# Side-chain swaps in a nanobody against a ribonuclease P protein

A proline marks the start of a helix on the ribonuclease P protein component of Candidatus Wolfebacteria, just past the end of a strand. Around it lie hydrophobic side chains, lysines and an arginine, and this surface is the site for the nanobody examined here. All structures and outcomes are computed, so every statement about binding is a prediction from a model rather than a measurement.

Target sequence: MLQKFFRLPIQEWMKDKKSKTIAIKGNFFIVRKRENGKNFSRFGVLASAKVFRGAVKRNRIKRKIFEAIRVSGLCQIPGKDILISVLPVAAGLPEEKIMESLPIILEKI

Starting nanobody: QVQLQESGGGLVQAGGSLRLSCAASGNLGFVLVRGWYRQAPGKEREFVAGIFDGGDILYADSVKGRFTISRDNAKNTVYLQMNSLKPEDTAVYYCAVIRDDAGSPDGYTPYWGQGTQVTVSS

This is the structural model for those sequences.
């Protein structure tokens, strides 16, 4: 489980209209990054209820994404706030197919 | 703002074919996916086919091998060729553009056409 210290406060992200945001696009994810000025990175995950209708499925995909981030060690890399949005097409696919694509896009951070 | 105009729906017998068109206009910006969704009576809207920003194409399992999505970039138009139609394909088909939108709560904004009815009789 990714520690709370490394979790991006999504409400703070949404209120910040001034920071430069870089987008990295994938088929099932769009990853947005900003500089945060810290000696570590923080990660947030957006999975819309309109996309993932069941709360169980939604929470499971979020947990798998956060676990992949924890194992990758990406939070130890300084300076980035990262927001990962799960795209609507992902909801119609097996979780295994969605998760296979995640390391590819995370390598580009 | 994105505006989508669908055409090509209609009534067809099982085993028949239809070609849907979706012309897009306005500021497309950074488009993540262009594609088709459908909604049958009493069911939720479901993904049918899409062309992703990088050129990859994805089909729902239920239509794979029967439907073909394509695009004409000069006309800003996406097509759905529907072959070997079945009564189960009866639905309103919606053209969709999923636009990158960092400011939205979800990180993207979907735009929908008005829908075009496809009816497949047995």
């Amino acid at each position: 489980m990714l520690q709370k210290f490394f979790r991006l406060p999504i409400q703070e992200w949404m209120k910040d209209k001034k920071s430069k945001t870089i987008a990295i696009k994938g088929n099932f994810f769009i990853v947005r990054k900003r500089e945060n000025g810290k000696n570590f990175s923080r990660f947030g995950v957006l999975a819309s209820a309109k996309v993932f209708r069941g709360a169980v499925k939604r929470n499971r995909i979020k947990r798998k994404i956060f676990e992949a981030i924890r194992v990758s060690g990406l939070c130890q890399i300084p300076g980035k706030d990262i927001l990962i949005s799960v795209l609507p097409v992902a909801a119609g696919l097996p979780e295994e197919k969605i998760m296979e694509s995640l390391p590819i896009i995370l390598e580009k951070i | 703002q994105v505006q989508l105009q669908e055409s090509g729906g209609g009534l067809v017998q099982a085993g028949g074919s239809l070609r849907l068109s979706c012309a897009a206009s306005g500021n497309l910006g950074f488009v993540l996916v262009r594609g088709w969704y459908r909604q049958a009576p009493g069911k939720e809207r479901e993904f049918v086919a899409g062309i992703f920003d990088g050129g990859d194409i994805l089909y729902a399992d239920s239509v794979k091998g029967r439907f073909t999505i394509s695009r004409d970039n000069a006309k800003n138009t996406v097509y759905l060729q529907m072959n070997s139609l079945k009564p189960e394909d009866t639905a309103v088909y919606y053209c969709a553009v999923i636009r990158d939108d960092a400011g939205s709560p979800d990180g993207y904004t979907p735009y929908w056409g008005q829908g075009t009815q496809v009816t497949v009789s047995s």

Numbering runs sequentially along each chain and follows no antibody scheme. Each mutant is made from, and compared with, the running best, which is initially the starting nanobody.

## Phe52Leu

The nanobody's Phe52, in CDR2, rests against target Asn27 and Val89. Leucine in its place is predicted to impair binding, and the mutant cannot be placed reliably on the target. The smaller side chain probably covers these residues less well than a flat ring.

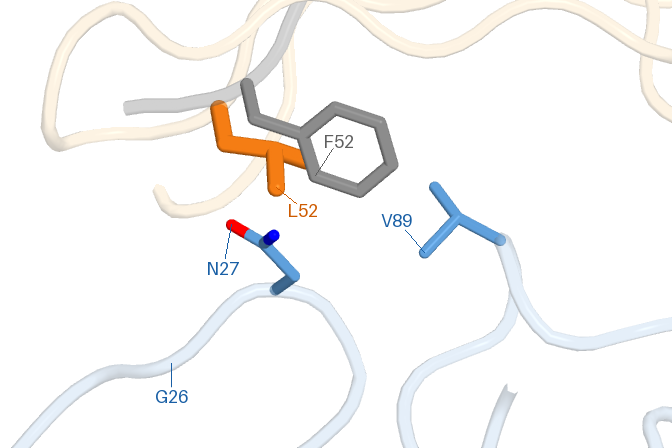
Phe52Leu beside target Gly26, Asn27 and Val89, with the old side chain gray, the new one orange and target residues blue. These views use one predicted model apiece and draw its polar contacts as dashes; the description keeps to bonds found in a majority of the models.

## Asp106Leu and Tyr108Leu

In CDR3, Asp106 hydrogen-bonds to target Ser48 and, through a backbone bond, to Ser85, while Tyr108 lies against target Leu87 and Pro88. With leucine at both positions, the modelled interaction gets weaker and its geometry is uncertain. Losing the carboxylate, the ring or both could be responsible.

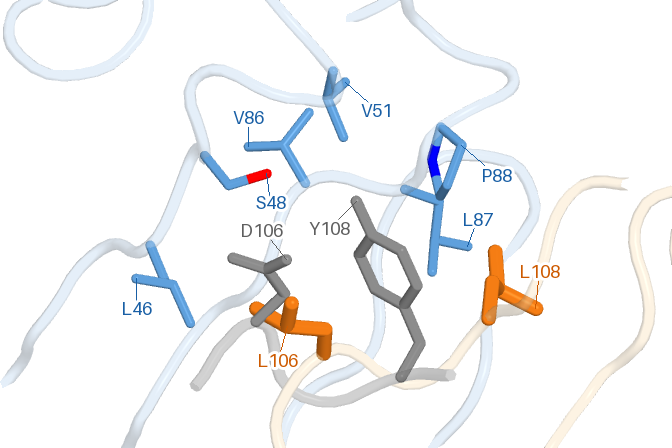
Asp106Leu and Tyr108Leu near target Ser48, Leu87 and Pro88.

## Asp56Ser and Leu58Gln

CDR2's Asp56 touches and hydrogen-bonds to target Asn27, and Leu58 contacts target Phe28 and Leu93. Swapping them for serine and glutamine is expected to reduce affinity. No dependable arrangement emerges, perhaps because serine is too short to maintain the bond or because glutamine is polar.

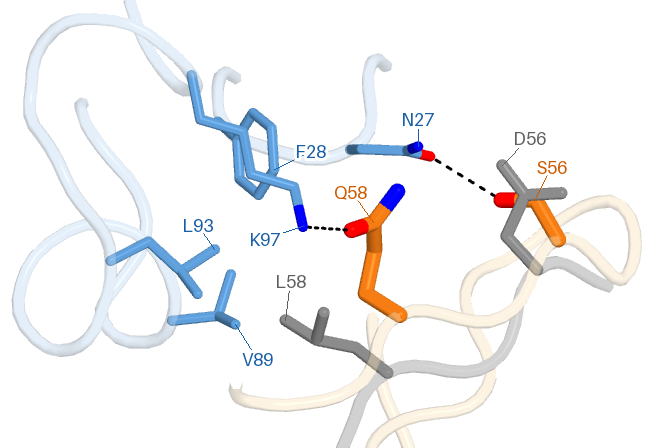
Asp56Ser and Leu58Gln with target Asn27, Phe28 and Leu93.

## Leu58Gly and Tyr108Ser

These swaps remove the nanobody side chains that meet target Phe28 and Leu93 on one hand and Leu87 and Pro88 on the other. The mutant is predicted to bind more weakly, with no settled orientation. Both nonpolar patches presumably lose cover, though their separate costs are unknown.

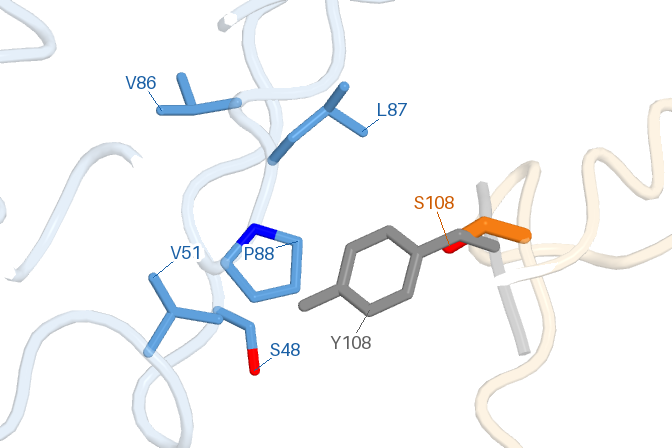
Tyr108Ser, laid onto the earlier design's pose, near target Val51, Leu87 and Pro88.

## Ser104Tyr

Ser104 in CDR3 only grazes target Met14. A tyrosine here is expected to hurt, and the complex is no longer modelled convincingly. So faint an original contact does not explain the result.

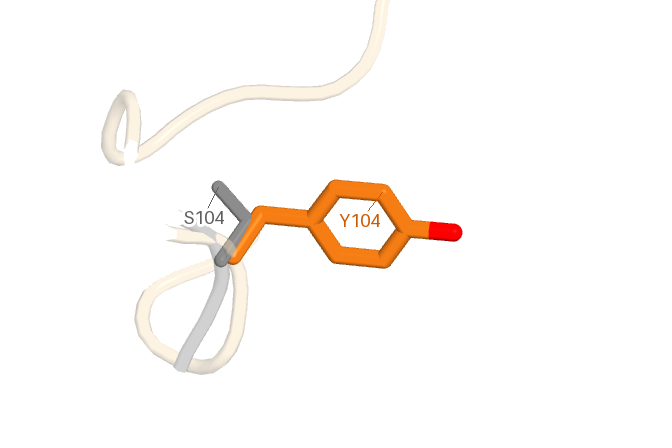
Ser104Tyr, with no target residue close enough to be drawn.

## Phe30Asn and Gly107Phe

CDR1's Phe30 brushes target Lys25, and CDR3's Gly107 makes a backbone hydrogen bond with target Arg32. Together, the swaps leave predicted binding about the same, and neither is kept.

Asn30 remains marginal. Phe107 preserves the backbone bond and reaches target Trp13, Met14, Arg32, Leu46 and Leu83, while the nanobody's Ala102 loses contact with Arg32. There appears to be room for a side chain at 107, although filling it brings no net gain in this pair.

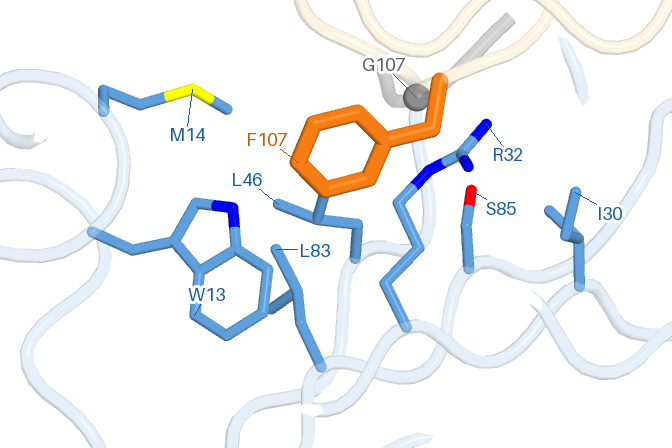
Gly107Phe among target Trp13, Met14, Arg32, Leu46 and Leu83.

## Ser104Ile

Isoleucine now replaces the serine that skims target Met14. Expected affinity hardly changes, and the running best stands. Ile104 is equally peripheral. Elsewhere, the nanobody's Asp100 gains a salt bridge with target Lys25 but leaves Ile30, and its Leu32 leaves target Leu87, shifts that may cancel.

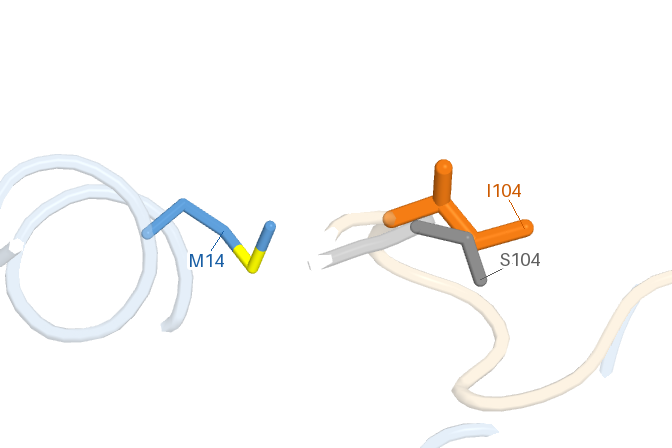
Ser104Ile beside target Met14.

## Tyr108Lys

This swap puts lysine in place of the nanobody ring lying on target Leu87 and Pro88. The modelled interaction gets weaker, and no trustworthy pose is found. A flexible, positively charged chain is probably a poor substitute on a nonpolar patch with basic residues nearby.

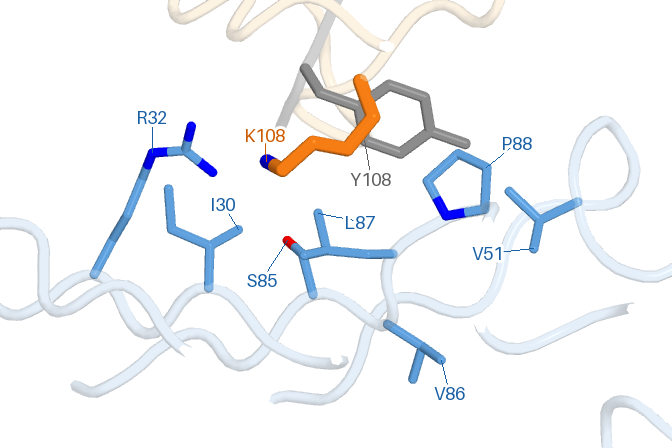
Tyr108Lys near target Arg32, Leu87 and Pro88.

## Leu58Gln

Here the CDR2 leucine touching target Phe28 and Leu93 becomes glutamine on its own. Predicted binding is essentially unchanged, and the swap is set aside. Gln58 retains Phe28 but not Leu93. This tolerance suggests that the earlier loss with Asp56Ser came from the serine or from the combination.

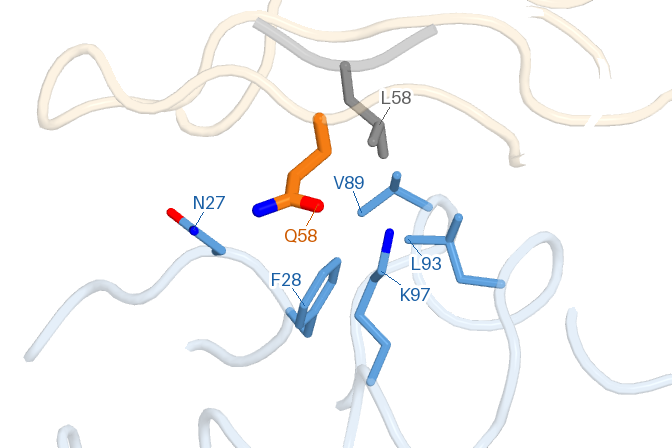
Leu58Gln near target Phe28, Val89 and Leu93.

## Gly103Leu

Gly103 in CDR3 has no steady contact with the target. Leucine is expected neither to help nor to hurt, and is not retained. It finds no lasting partner either, so its hydrophobic surface likely goes unused.

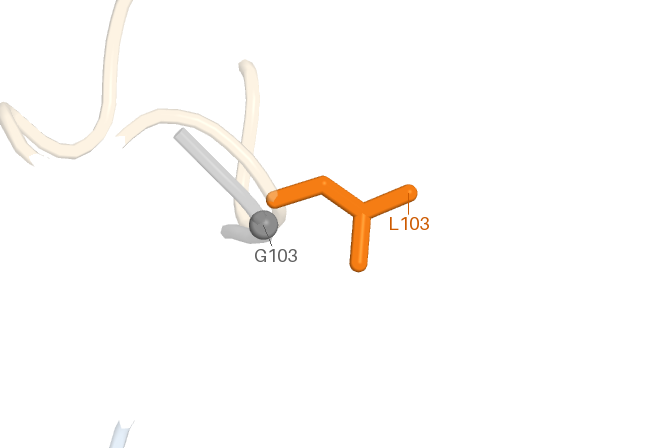
Gly103Leu, with no target residue within drawing range.

## Pro105Met and Tyr108Met

The nanobody's Pro105 lightly touches target Met14 and Leu46, and Tyr108 covers Leu87 and Pro88. The double methionine mutant is predicted to bind more weakly, and its placement is doubtful. Removing proline may loosen CDR3, while methionine lacks tyrosine's flat face.

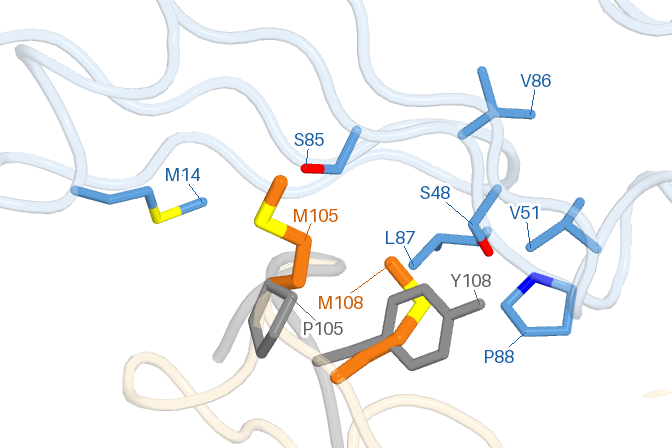
Pro105Met and Tyr108Met near target Met14, Leu87 and Pro88.

## Ile98Leu and Tyr108Ala

Both Ile98 and Tyr108 of CDR3 press on target Pro88, with the tyrosine also meeting Leu87. Changing them to leucine and alanine is predicted to impair binding, leaving no well-defined complex. Loss of the ring is the likelier cause, but Leu98 is not tested alone.

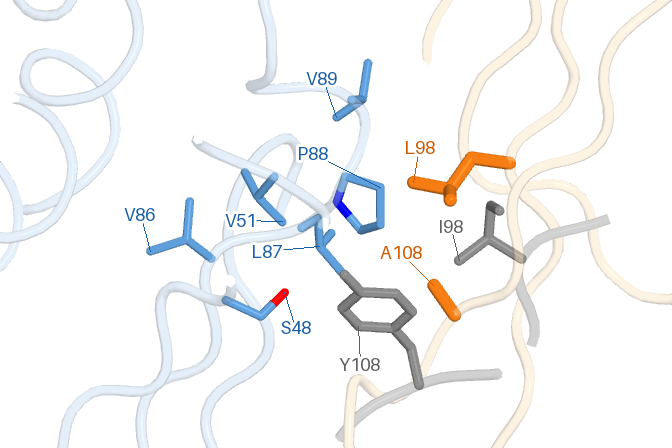
Ile98Leu and Tyr108Ala around target Leu87, Pro88 and Val89.

## Phe30Tyr and Tyr108Leu

One swap adds a hydroxyl to the CDR1 ring at the fringe of target Lys25, and the other replaces the CDR3 ring over Leu87 and Pro88. The pair is expected to reduce affinity, and the model gives no firm position for the nanobody. Since Phe30 contributes so little contact, suspicion falls mainly on Leu108.

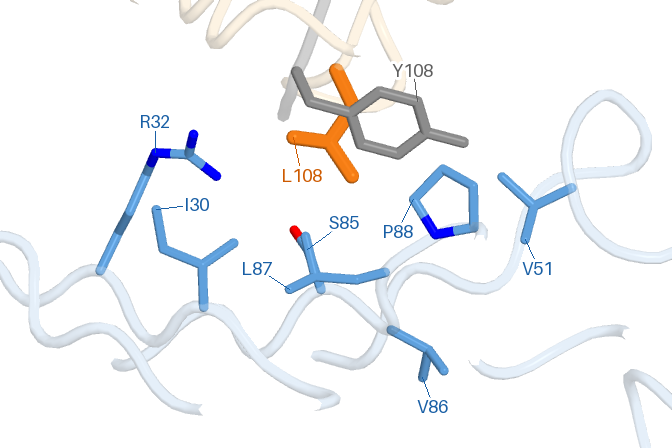
Tyr108Leu near target Val51, Leu87 and Pro88.

## Leu58Val

The CDR2 leucine against target Phe28 and Leu93 is shortened to valine. This mutant is predicted to bind much more tightly and becomes the running best.

Val58 keeps Leu93, gives up Phe28 and meets target Lys97, while the nanobody's framework Phe47 now also reaches Leu93. A compact, β-branched side chain may let this face settle against the target helix in a way that the longer leucine and glutamine do not.

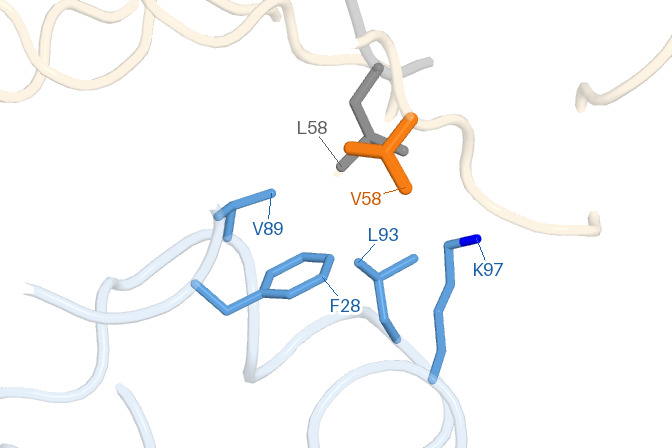
Leu58Val with target Phe28, Leu93 and Lys97.

## Tyr108Asn

In the Val58 nanobody, asparagine replaces the tyrosine on target Leu87 and Pro88. The modelled interaction gets far weaker, with no credible binding geometry. A small polar amide probably leaves the patch exposed, and the gain at position 58 does not compensate.

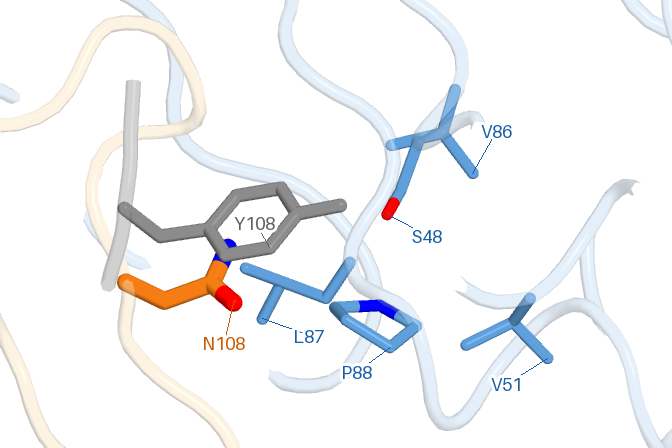
Tyr108Asn near target Val51, Leu87 and Pro88.

## Ile98Val and Gly107Leu

The nanobody's Ile98 contacts target Pro88, and Gly107 offers only its backbone bond with target Arg32. The two swaps are expected to enhance affinity, and both join Val58 in the running best.

Val98 still touches Pro88. Leu107 lacks the backbone bond but nestles against target Arg32, Leu46, Leu83 and Ser85, while the nanobody's Ala102 parts from Arg32. Leucine may suit this largely nonpolar strand surface better than the bulkier phenylalanine. However, each came with a different second swap, so the credit cannot be assigned.

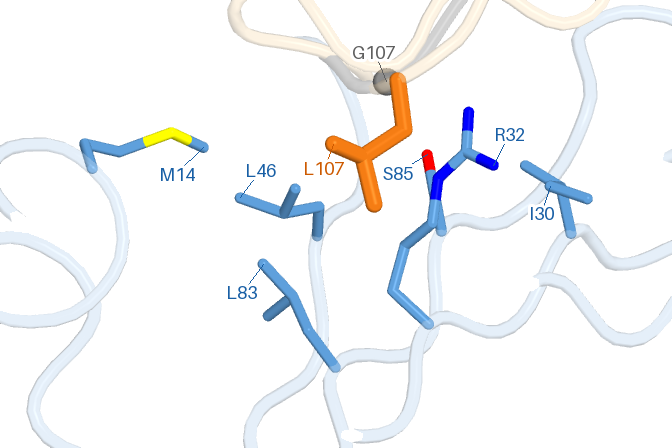
Gly107Leu among target Arg32, Leu46, Leu83 and Ser85.

## Tyr108Trp and Pro110Glu

Tyr108 sits on target Leu87 and Pro88, whereas Pro110, also in CDR3, has no consistent partner. Tryptophan and glutamate together are predicted to improve binding, and both are carried forward.

Trp108 keeps the old contacts, extends to target Lys50 and Val51, and hydrogen-bonds to Ser85 and the backbone of Val86. Glu110 touches Pro88. The nanobody's Asp106 forms a salt bridge with Lys50 and recovers a hydrogen bond to Ser48 that had lapsed. The broader ring plausibly covers more surface, and the added negative charge may suit this basic protein, but neither swap is isolated.

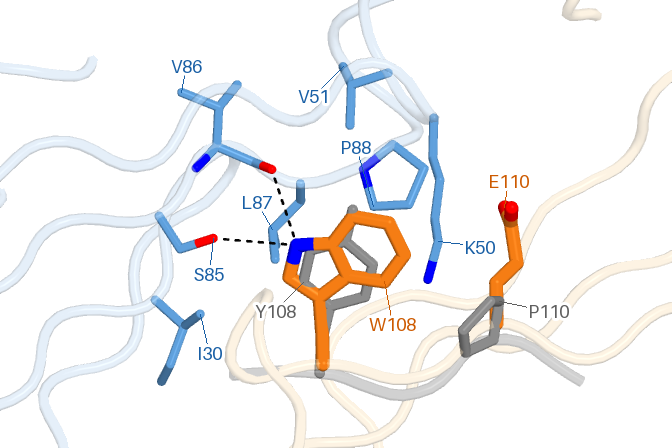
Tyr108Trp and Pro110Glu with target Lys50, Val51, Ser85, Val86, Leu87 and Pro88.

## The resulting nanobody

The overall best carries Leu58Val, Ile98Val, Gly107Leu, Tyr108Trp and Pro110Glu. It is predicted to bind far more tightly than the starting nanobody, with a confidently modelled interface.

Final sequence: QVQLQESGGGLVQAGGSLRLSCAASGNLGFVLVRGWYRQAPGKEREFVAGIFDGGDIVYADSVKGRFTISRDNAKNTVYLQMNSLKPEDTAVYYCAVVRDDAGSPDLWTEYWGQGTQVTVSS

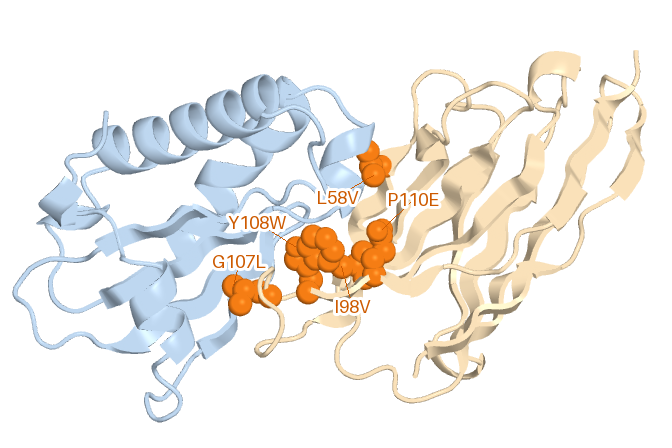
The whole final complex, with the target pale blue, the nanobody pale orange and the side chains that differ from the start as orange spheres.

## What this target wants from a binder

The predictions favor a large aromatic residue at nanobody position 108, over target Leu87 and Pro88, with tryptophan in the best design. They also favor keeping Phe52 against target Asn27 and Val89, and placing a compact valine at 58, which shares target Leu93 with Phe47. As a pair, Val98 on Pro88 and Leu107 on the strand surface are expected to help. The nanobody's Leu32, never varied, covers target Lys25, Ile30 and Leu87.

Acidic side chains border these contacts in the final model. The nanobody's Asp53, Asp100 and Asp106 pair with target Lys25, Arg32 and Lys50 respectively, and Asp56 hydrogen-bonds to Asn27, although none is tested alone.

The predictions argue most consistently against a nonaromatic residue at 108, since every mutant carrying one is expected to bind more weakly. Leucine at 52 and tyrosine at 104 are also disfavored, and hydrophobic bulk at 103 or 104, where it finds little to touch, brings no predicted gain.